# A nanobody against phosphoribosyl-dephospho-CoA transferase

The target was phosphoribosyl-dephospho-CoA transferase from Gammaproteobacteria.

Target sequence: MTQPPVQVALQLSQQPWPWSWGITGSTGYALATGIPVIHADSDLDLLIRAPQPLSPDAFAAWQAQLSRALCRADTQVDTPEGGFALAEWLRDGKTLLKTRRGPRLVTDPWHREA

Starting nanobody, numbered sequentially along its chain: EVQLVESGGGLVQPGGSLRLSCAASGVTSDIYVSGWFRQAPGKGREFVATHYSNGYGTRTNYADSVKGRFTISRDNAGNSVYLQMNSLRAEDTAVYYCLFLLEDPGYPGLYALYWGQGTQVTVSS

Folding the sequences together gives this model.
Amino acid sequence: MTQPPVQVALQLSQQPWPWSWGITGSTGYALATGIPVIHADSDLDLLIRAPQPLSPDAFAAWQAQLSRALCRADTQVDTPEGGFALAEWLRDGKTLLKTRRGPRLVTDPWHREA
Amino acid sequence: EVQLVESGGGLVQPGGSLRLSCAASGVTSDIYVSGWFRQAPGKGREFVATHYSNGYGTRTNYADSVKGRFTISRDNAGNSVYLQMNSLRAEDTAVYYCLFLLEDPGYPGLYALYWGQGTQVTVSS
């Protein structure tokens, strides 16, 4: 009944985080529609809404909890400039920011170009 | 702002009944999933029941430990969810939390989980 992706999302939801976040992708769709497509090996897709730069310590804590989770989980972070993969940015100090004009390699995902 | 408020908890003897209510306020989007979890002292929150509803049907799920004794229901407006608990046992003693899954009004396809503050249920002689 409680599949690993759902358990991970519930555990995350029981802690305070300094940002709005939610479930998206196939797991989010399945929960919202009641379609029974969630499996024990399903990935958990998460989105953090980050209109302003947020604490690096909080991002690291979030990612560390997911690294210990029962399933594979991917976090995208949405900024005014575009979206990026949290694990990539934390690992490399830079990431491909998915902007409306296409991907751009950045070190600061909140930086606006002139 | 979304707020969930549980009520209906209390002290009851084994074999007794309670009806829990959870009222949502500040909801501006459809509520797709609602449910109840419980937490006994020193334990994590455990699943009790869920109610899923869309425009085409409803589904309910129960933990094995409560099947046949507990019934989840939701009012016609969908802003309240209920848990009818019959044949209560000492092991049902816990803080009961309601849960709603809501689509973010500013981000279609993003679903957030909301918890209430909890209501205490104590089953004791």

All structures and binding effects described here were computed, and none was measured.

## The CDR loops against the target's helices and strands

The first variant changed tyrosine 52 to glutamine in CDR2 and leucine 113 to phenylalanine in CDR3. Tyr52 had hydrogen-bonded to the target backbone from Ala32 to Gly34, while Leu113 lay against the target's Ala9, Leu10, Ser13 and Ile23. Together the replacements increased the binder's predicted affinity, and this became the working design. Gln52 traded the old bonds for one to the target's Gln3, and Phe113 covered Ala9, Leu10 and Ser13. A broader ring may have suited that largely nonpolar helix face, though either replacement could have been responsible.

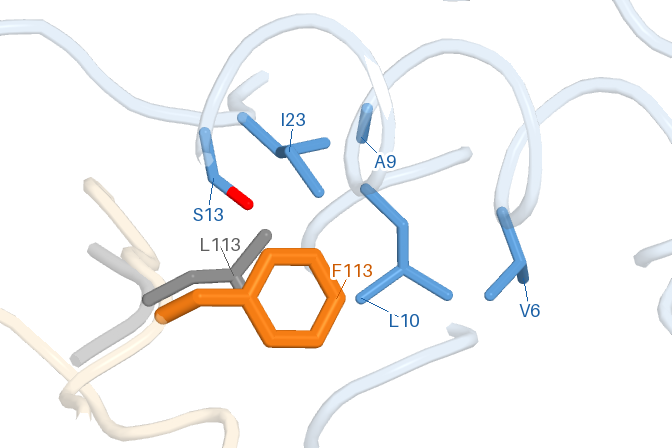
Leucine 113 to phenylalanine near the target's Ala9, Leu10 and Ser13, with the old side chain gray, the new one orange and the target's residues blue. Each close-up shows one of several predicted models, with close polar atoms joined by dashes; the description keeps to bonds found in a majority of the models.

Next came tyrosine 32 to glutamate in CDR1 and leucine 110 to isoleucine in CDR3. Tyr32 had rested along the target's Leu31 to Gly34, and Leu110 on its Gly22, Leu47 and Arg49. Owing to this pair, the modelled complex weakened. Glu32 made only glancing contact, and Ile110 exchanged Arg49 for Thr24. Losing the ring or reshaping the leucine could each have loosened the fit.

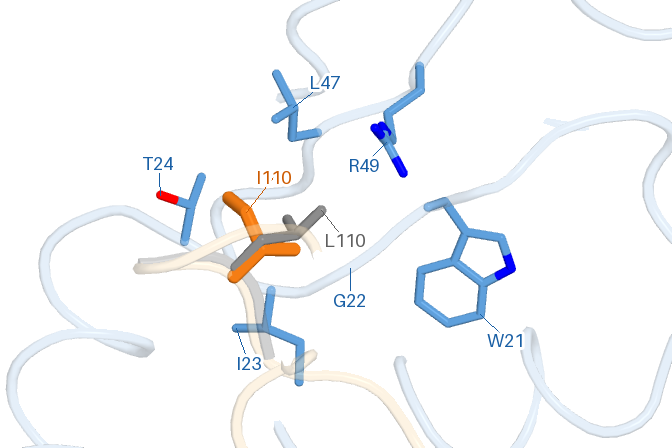
Leucine 110 to isoleucine among the target's Gly22, Thr24, Leu47 and Arg49.

Another variant took tyrosine 32 to histidine and, in CDR3, leucine 99 to tyrosine, where the leucine had only grazed the target's Leu10. As I read the prediction, this was a non-event for binding, and it was not kept. His32 lay along the target's Ala32 to Gly34 and bonded to the Thr33 backbone, while Tyr99 reached Leu10. A smaller ring apparently sufficed at position 32.

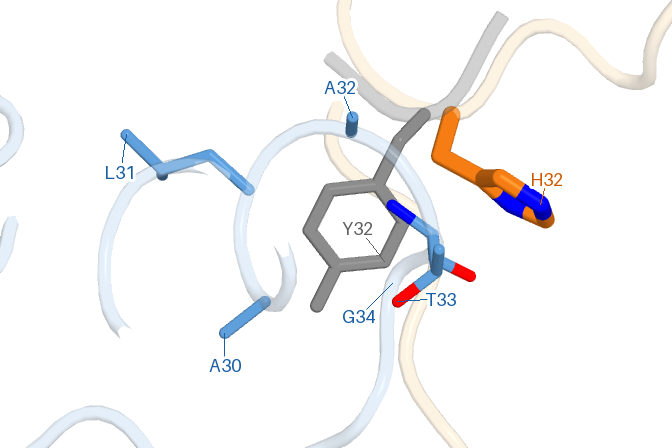
Tyrosine 32 to histidine beside the target's Leu31 to Gly34.

Tyrosine 107 to arginine was paired with leucine 110 to glutamate. Both old CDR3 side chains had touched the target's Leu47 and Arg49, and Tyr107 also bonded to its Asp78. Against the target, this variant showed a large loss in computed affinity. It could not be placed reliably, so I can only suspect that charges were unwelcome near Leu47.

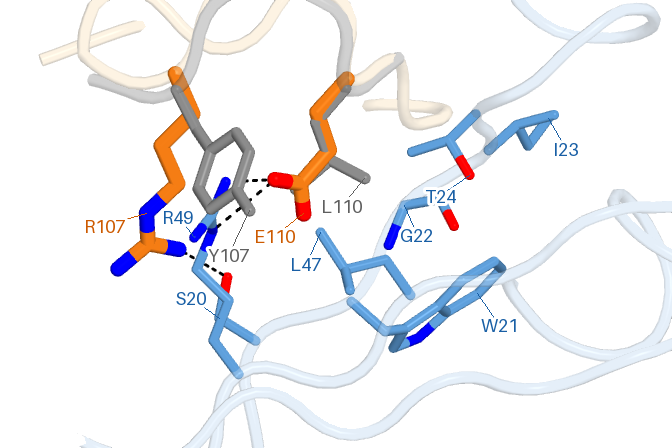
Leucine 110 to glutamate and tyrosine 107 to arginine near the target's Leu47 and Arg49.

Asparagine 54 to aspartate, in CDR2, came with phenylalanine 113 to arginine. Asn54 had touched the target's Gly34, and Phe113 its Ala9, Leu10 and Ser13. The predicted call was much worse. Again no trustworthy pose emerged, but burying an arginine against Leu10 would plausibly be costly.

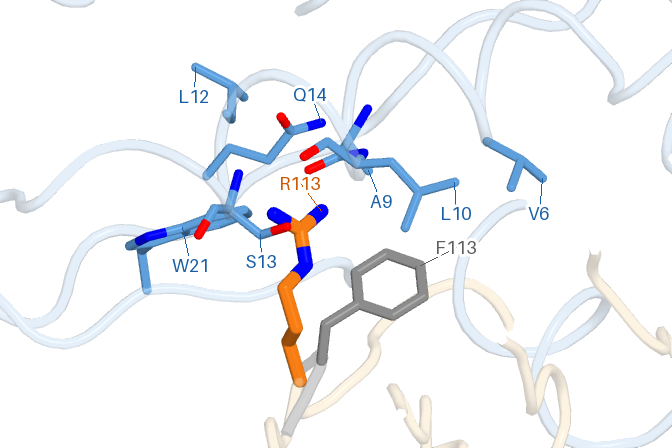
Phenylalanine 113 to arginine near the target's Ala9, Leu10 and Ser13, with the variant overlaid on the earlier design's pose.

## CDR3 beside the target's Arg49

Aspartate 104 to valine altered a CDR3 residue that formed a salt bridge with the target's Arg49. If tested, it would be expected to come out ahead, and it became the working design. Val104 merely brushed the target's Ser20, Trp21 and Arg49, so the contacts do not explain the gain. Salt bridges can return little once the cost of shedding water is paid, and this one was apparently dispensable.

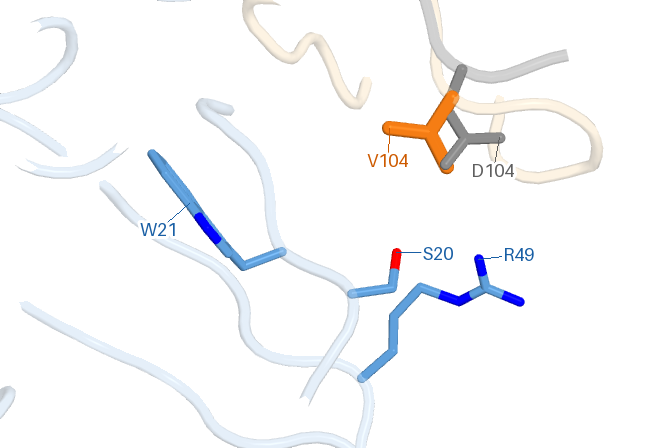
Aspartate 104 to valine beside the target's Ser20, Trp21 and Arg49.

Tyrosine 107 to alanine removed the ring that lay on the target's Leu47 and Arg49. This change did not appreciably alter the binder's predicted affinity and was not carried forward. Ala107 scarcely reached Arg49, suggesting that the ring had contributed little despite its contacts.

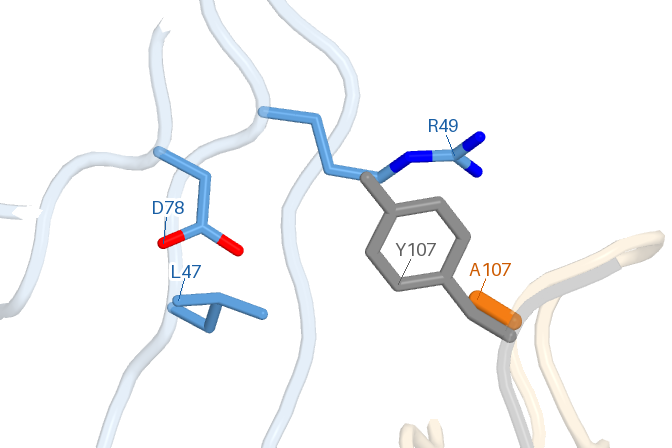
Tyrosine 107 to alanine near the target's Leu47, Arg49 and Asp78.

## The nonpolar surface around Leu10, Ala32 and Leu47

Tyrosine 32 to serine was combined with phenylalanine 113 to serine. Tyr32 had touched the target's Ala32 and Thr33, and Phe113 its Ala9, Leu10, Ser13 and Ile23. With these replacements, the modelled complex weakened greatly. Its pose was uncertain, perhaps because small polar side chains could not cover the surface the rings had occupied.

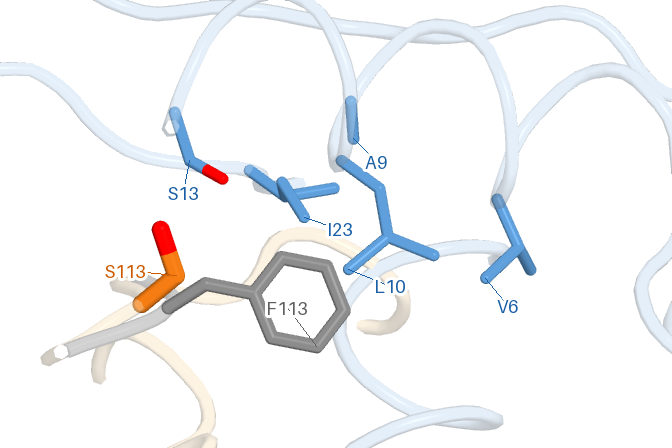
Phenylalanine 113 to serine near the target's Leu10, Ser13 and Ile23, with the variant superimposed on the earlier design's pose.

The next variant changed leucine 110 to serine and phenylalanine 113 to tyrosine. Leu110 had sat on the target's Gly22 and Leu47, and Phe113 between its Leu10 helix and Ile23. The way I see it, this was a predicted loss for binding. Tyr113 kept the phenylalanine's partners, but Ser110 hardly reached Leu47, and the binder's Gly109 lost its backbone bond to the target's Thr24. That points toward the serine, without clearing the tyrosine's hydroxyl.

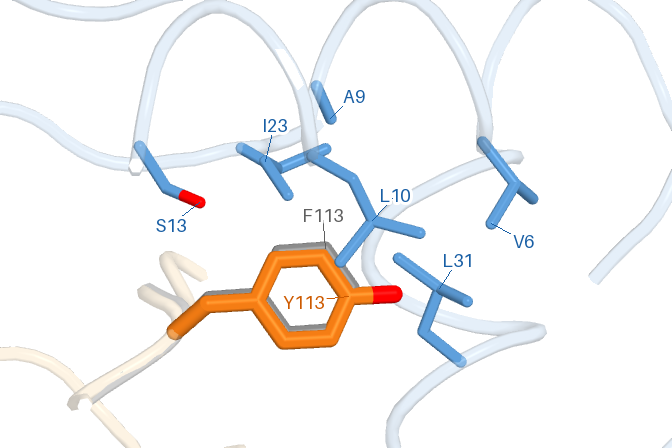
Phenylalanine 113 to tyrosine among the target's Ala9, Leu10, Ser13 and Ile23.

Leucine 101 to threonine accompanied phenylalanine 113 to threonine. Leu101, in CDR3, had leaned on the target's Leu31 and Ala32, near the Leu10 patch under Phe113. The variant suffered a large loss in predicted affinity. No dependable pose was found; shorter, more polar side chains probably left too much nonpolar surface uncovered.

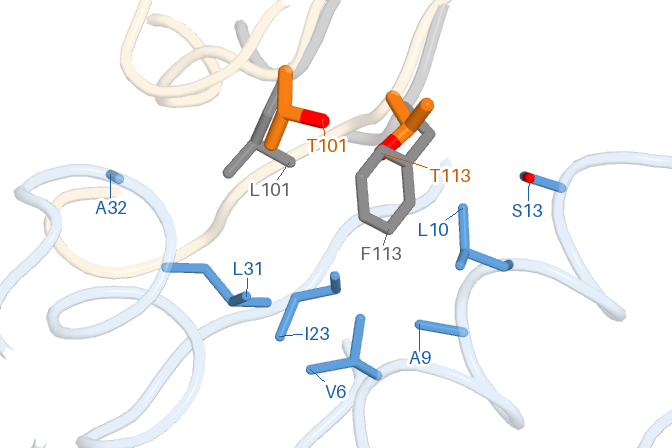
Phenylalanine 113 to threonine and leucine 101 to threonine near the target's Leu10, Ile23 and Leu31, with the variant placed on the earlier design's pose.

Leucine 99 to phenylalanine came with tyrosine 111 to aspartate. Leu99 had skimmed the target's Leu10, while Tyr111 in CDR3 made a backbone-to-backbone bond with Ile23 and laid its ring on Gly28 and Ala32. The computed verdict was much worse. Phe99 reached Leu10, and Asp111 kept the backbone bond but lost the ring's contacts. The binder's Trp115 also lost its bond to the target's Ser13. Since an aromatic at 99 had been tolerated earlier, the aspartate was the likelier cause.

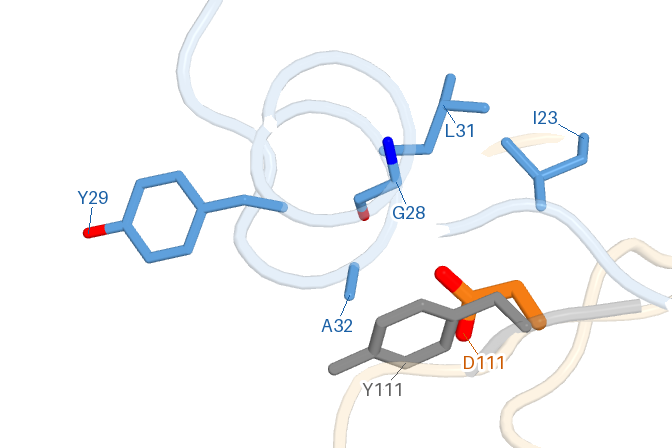
Tyrosine 111 to aspartate beside the target's Ile23, Gly28 and Ala32.

Alanine 112 to lysine lengthened a CDR3 residue that only just met the target's Trp21 and Gly22. In a test, it would be expected to finish level with the working design, which was retained. Lys112 lay against Trp21, but the binder's Gly109 lost its bond to the target's Thr24. These effects may have cancelled, or both been minor.

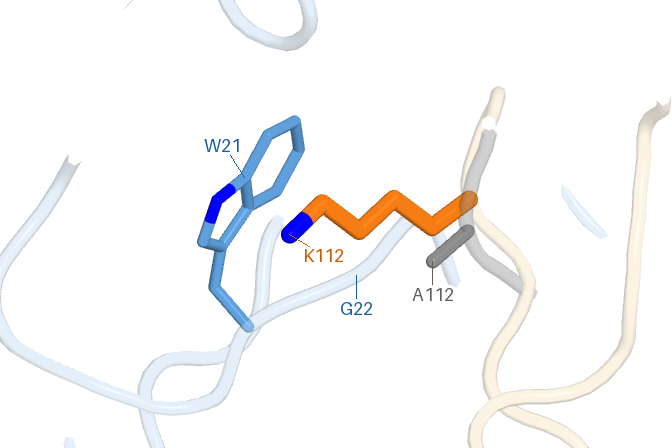
Alanine 112 to lysine beside the target's Trp21 and Gly22.

Asparagine 54 to aspartate was then paired with leucine 110 to glutamate. Asn54 had bonded to the target's Thr33 backbone, and Leu110 had covered Gly22 and Leu47. These changes sharply decreased the binder's predicted affinity. Asp54 lost the bond, perhaps because a carboxylate cannot donate one as an amide does. Glu110 formed a salt bridge with the target's Arg49, which evidently did not compensate for that loss or for bringing charge against Leu47.

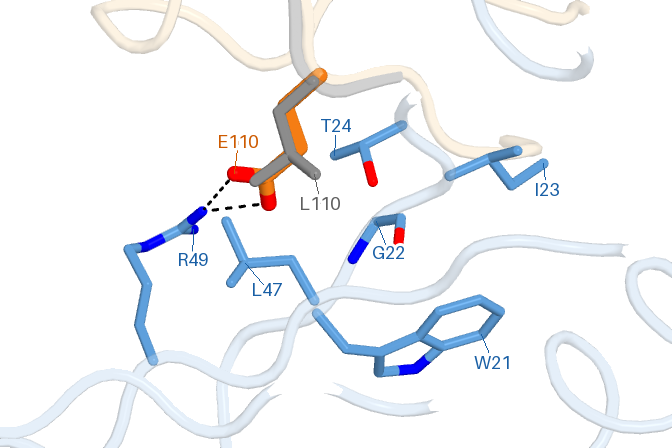
Leucine 110 to glutamate near the target's Thr24, Leu47 and Arg49.

Leucine 110 to tryptophan and tyrosine 111 to threonine altered neighbours that had covered the target's Gly22 and Leu47, and its Gly28 and Ala32, respectively. Owing to the pair, the computed complex became far weaker. Trp110 touched Leu47 and Arg49 but left Gly22. Thr111 kept only the backbone bond to Ile23, as aspartate had, again suggesting that the ring at 111 mattered.

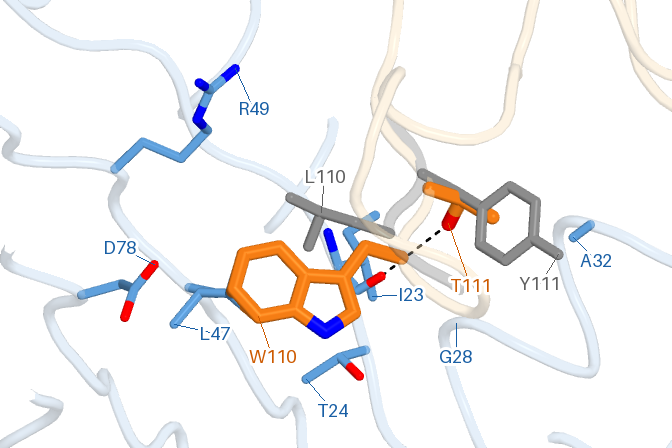
Leucine 110 to tryptophan and tyrosine 111 to threonine near the target's Gly28, Ala32, Leu47 and Arg49.

## The target's Leu31 helix and its surroundings

Valine 33 to threonine, in CDR1, came with leucine 101 to isoleucine. Val33 had grazed the target's Leu31, and Leu101 had touched Leu31 and Ala32. To my eye this was a predicted gain for binding, and it became the working design. The binder's Thr33 hydrogen-bonded to the target backbone at Leu31 and Ala32, including a backbone-to-backbone bond with Ala32, while Ile101 stayed on Leu31. Threonine resembles valine in shape but carries a hydroxyl, which probably suited the free carbonyls at this helix end, although the isoleucine may also have helped.

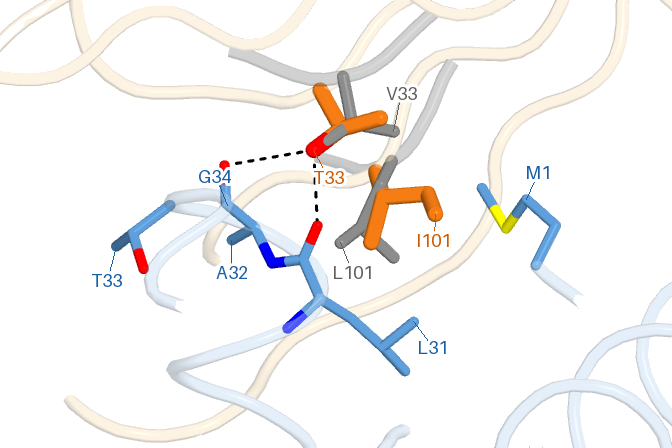
Valine 33 to threonine and leucine 101 to isoleucine beside the target's Leu31, Ala32 and Thr33.

Isoleucine 101 to histidine was combined with glycine 109 to glutamate. Ile101 had rested on the target's Leu31, and Gly109 had lightly touched Ile23 to Gly25. This variant showed a loss in modelled affinity. His101 touched Leu31 and Ala32 and bonded to the Gly28 backbone, while Glu109 remained peripheral. The contacts do not explain the loss, though partly burying either polar group may have been costly.

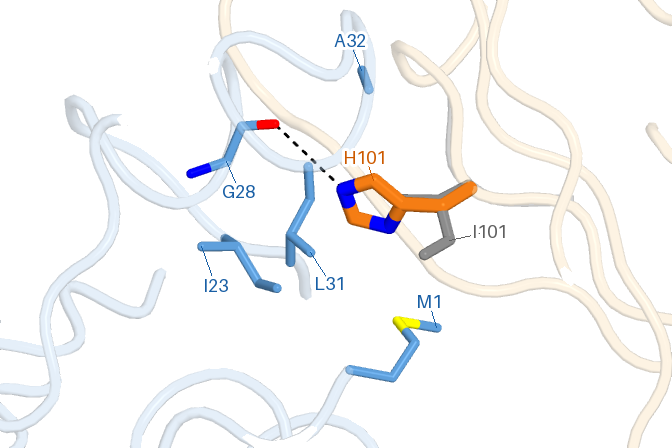
Isoleucine 101 to histidine near the target's Gly28, Leu31 and Ala32.

Serine 53 to glycine, in CDR2, accompanied phenylalanine 113 to serine. Ser53 had brushed the target's Thr33, whereas Phe113 now spanned Ala9, Leu10, Ser13, Ile23 and Leu31. The prediction was much worse. Gly53 stayed as marginal as the serine had been, but Ser113 scarcely reached Leu10 and Ser13. The binder's Trp115 also left Leu10, and its Asn54 lost the bond to the target's Thr33. The emptied space at 113 seemed the likelier cause.

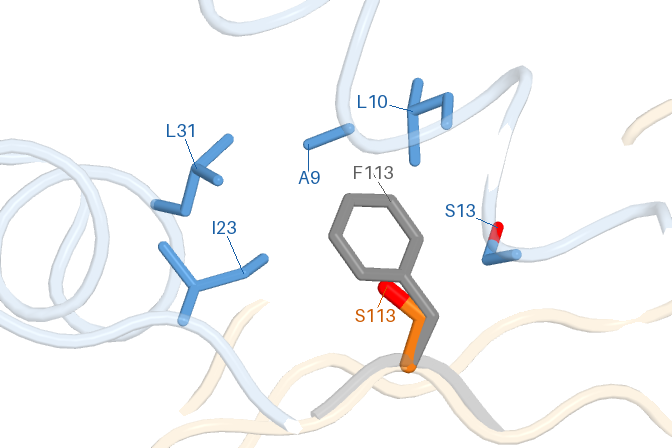
Phenylalanine 113 to serine among the target's Leu10, Ser13, Ile23 and Leu31.

Tyrosine 107 to histidine came with glycine 109 to histidine. Tyr107 had lain against the target's Arg49 and hydrogen-bonded to it, while Gly109 skirted Ile23 to Gly25. If tested, the variant would be expected to match the working design, and it was not adopted. His107 preserved both interactions with Arg49, and His109 made little contact, consistent with a tolerant edge.

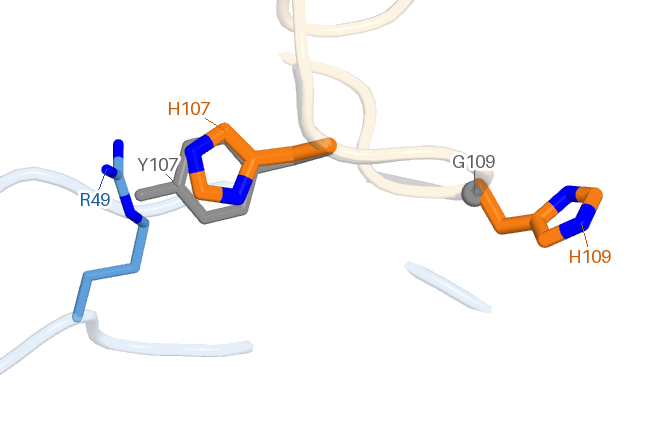
Tyrosine 107 to histidine and glycine 109 to histidine near the target's Arg49.

## The interface as a whole

The best design carried valine 33 to threonine, tyrosine 52 to glutamine, leucine 101 to isoleucine, aspartate 104 to valine and leucine 113 to phenylalanine. It was predicted to bind far better than the starting nanobody, with a confidently modelled interface.

Final sequence: EVQLVESGGGLVQPGGSLRLSCAASGVTSDIYTSGWFRQAPGKGREFVATHQSNGYGTRTNYADSVKGRFTISRDNAGNSVYLQMNSLRAEDTAVYYCLFILEVPGYPGLYAFYWGQGTQVTVSS

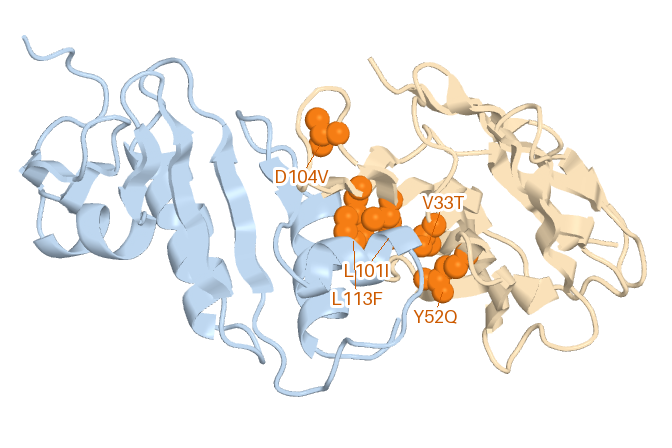
The whole final complex, with the target pale blue, the binder pale orange and side chains that differ from the start shown as orange spheres.

The predictions favored a mainly nonpolar CDR3 surface, although most replacements came in pairs and their separate roles remain inferred. On the binder, that meant phenylalanine at 113 over the target's Leu10, Ile23 and Leu31, with framework Trp115 alongside on Leu10, Ser13 and Gln14. It also meant tyrosine at 111 over Gly28 and Ala32, leucine at 110 on Gly22 and Leu47, and an aliphatic side chain at 101 on Leu31.

The favored polar contacts were largely to the target's backbone, from the binder's Thr33 and Asn54 at the end of the Leu31 helix and from the main chain of Tyr111 to Ile23. The binder's positions 107 and 112 tolerated substantial change, and valine was preferred to aspartate at 104.

The predictions argued against small polar or charged side chains at 110, 111 and 113, and possibly against aspartate at 54. They gave no reason to pursue a salt bridge with the target's Arg49, least of all at the expense of nonpolar contact.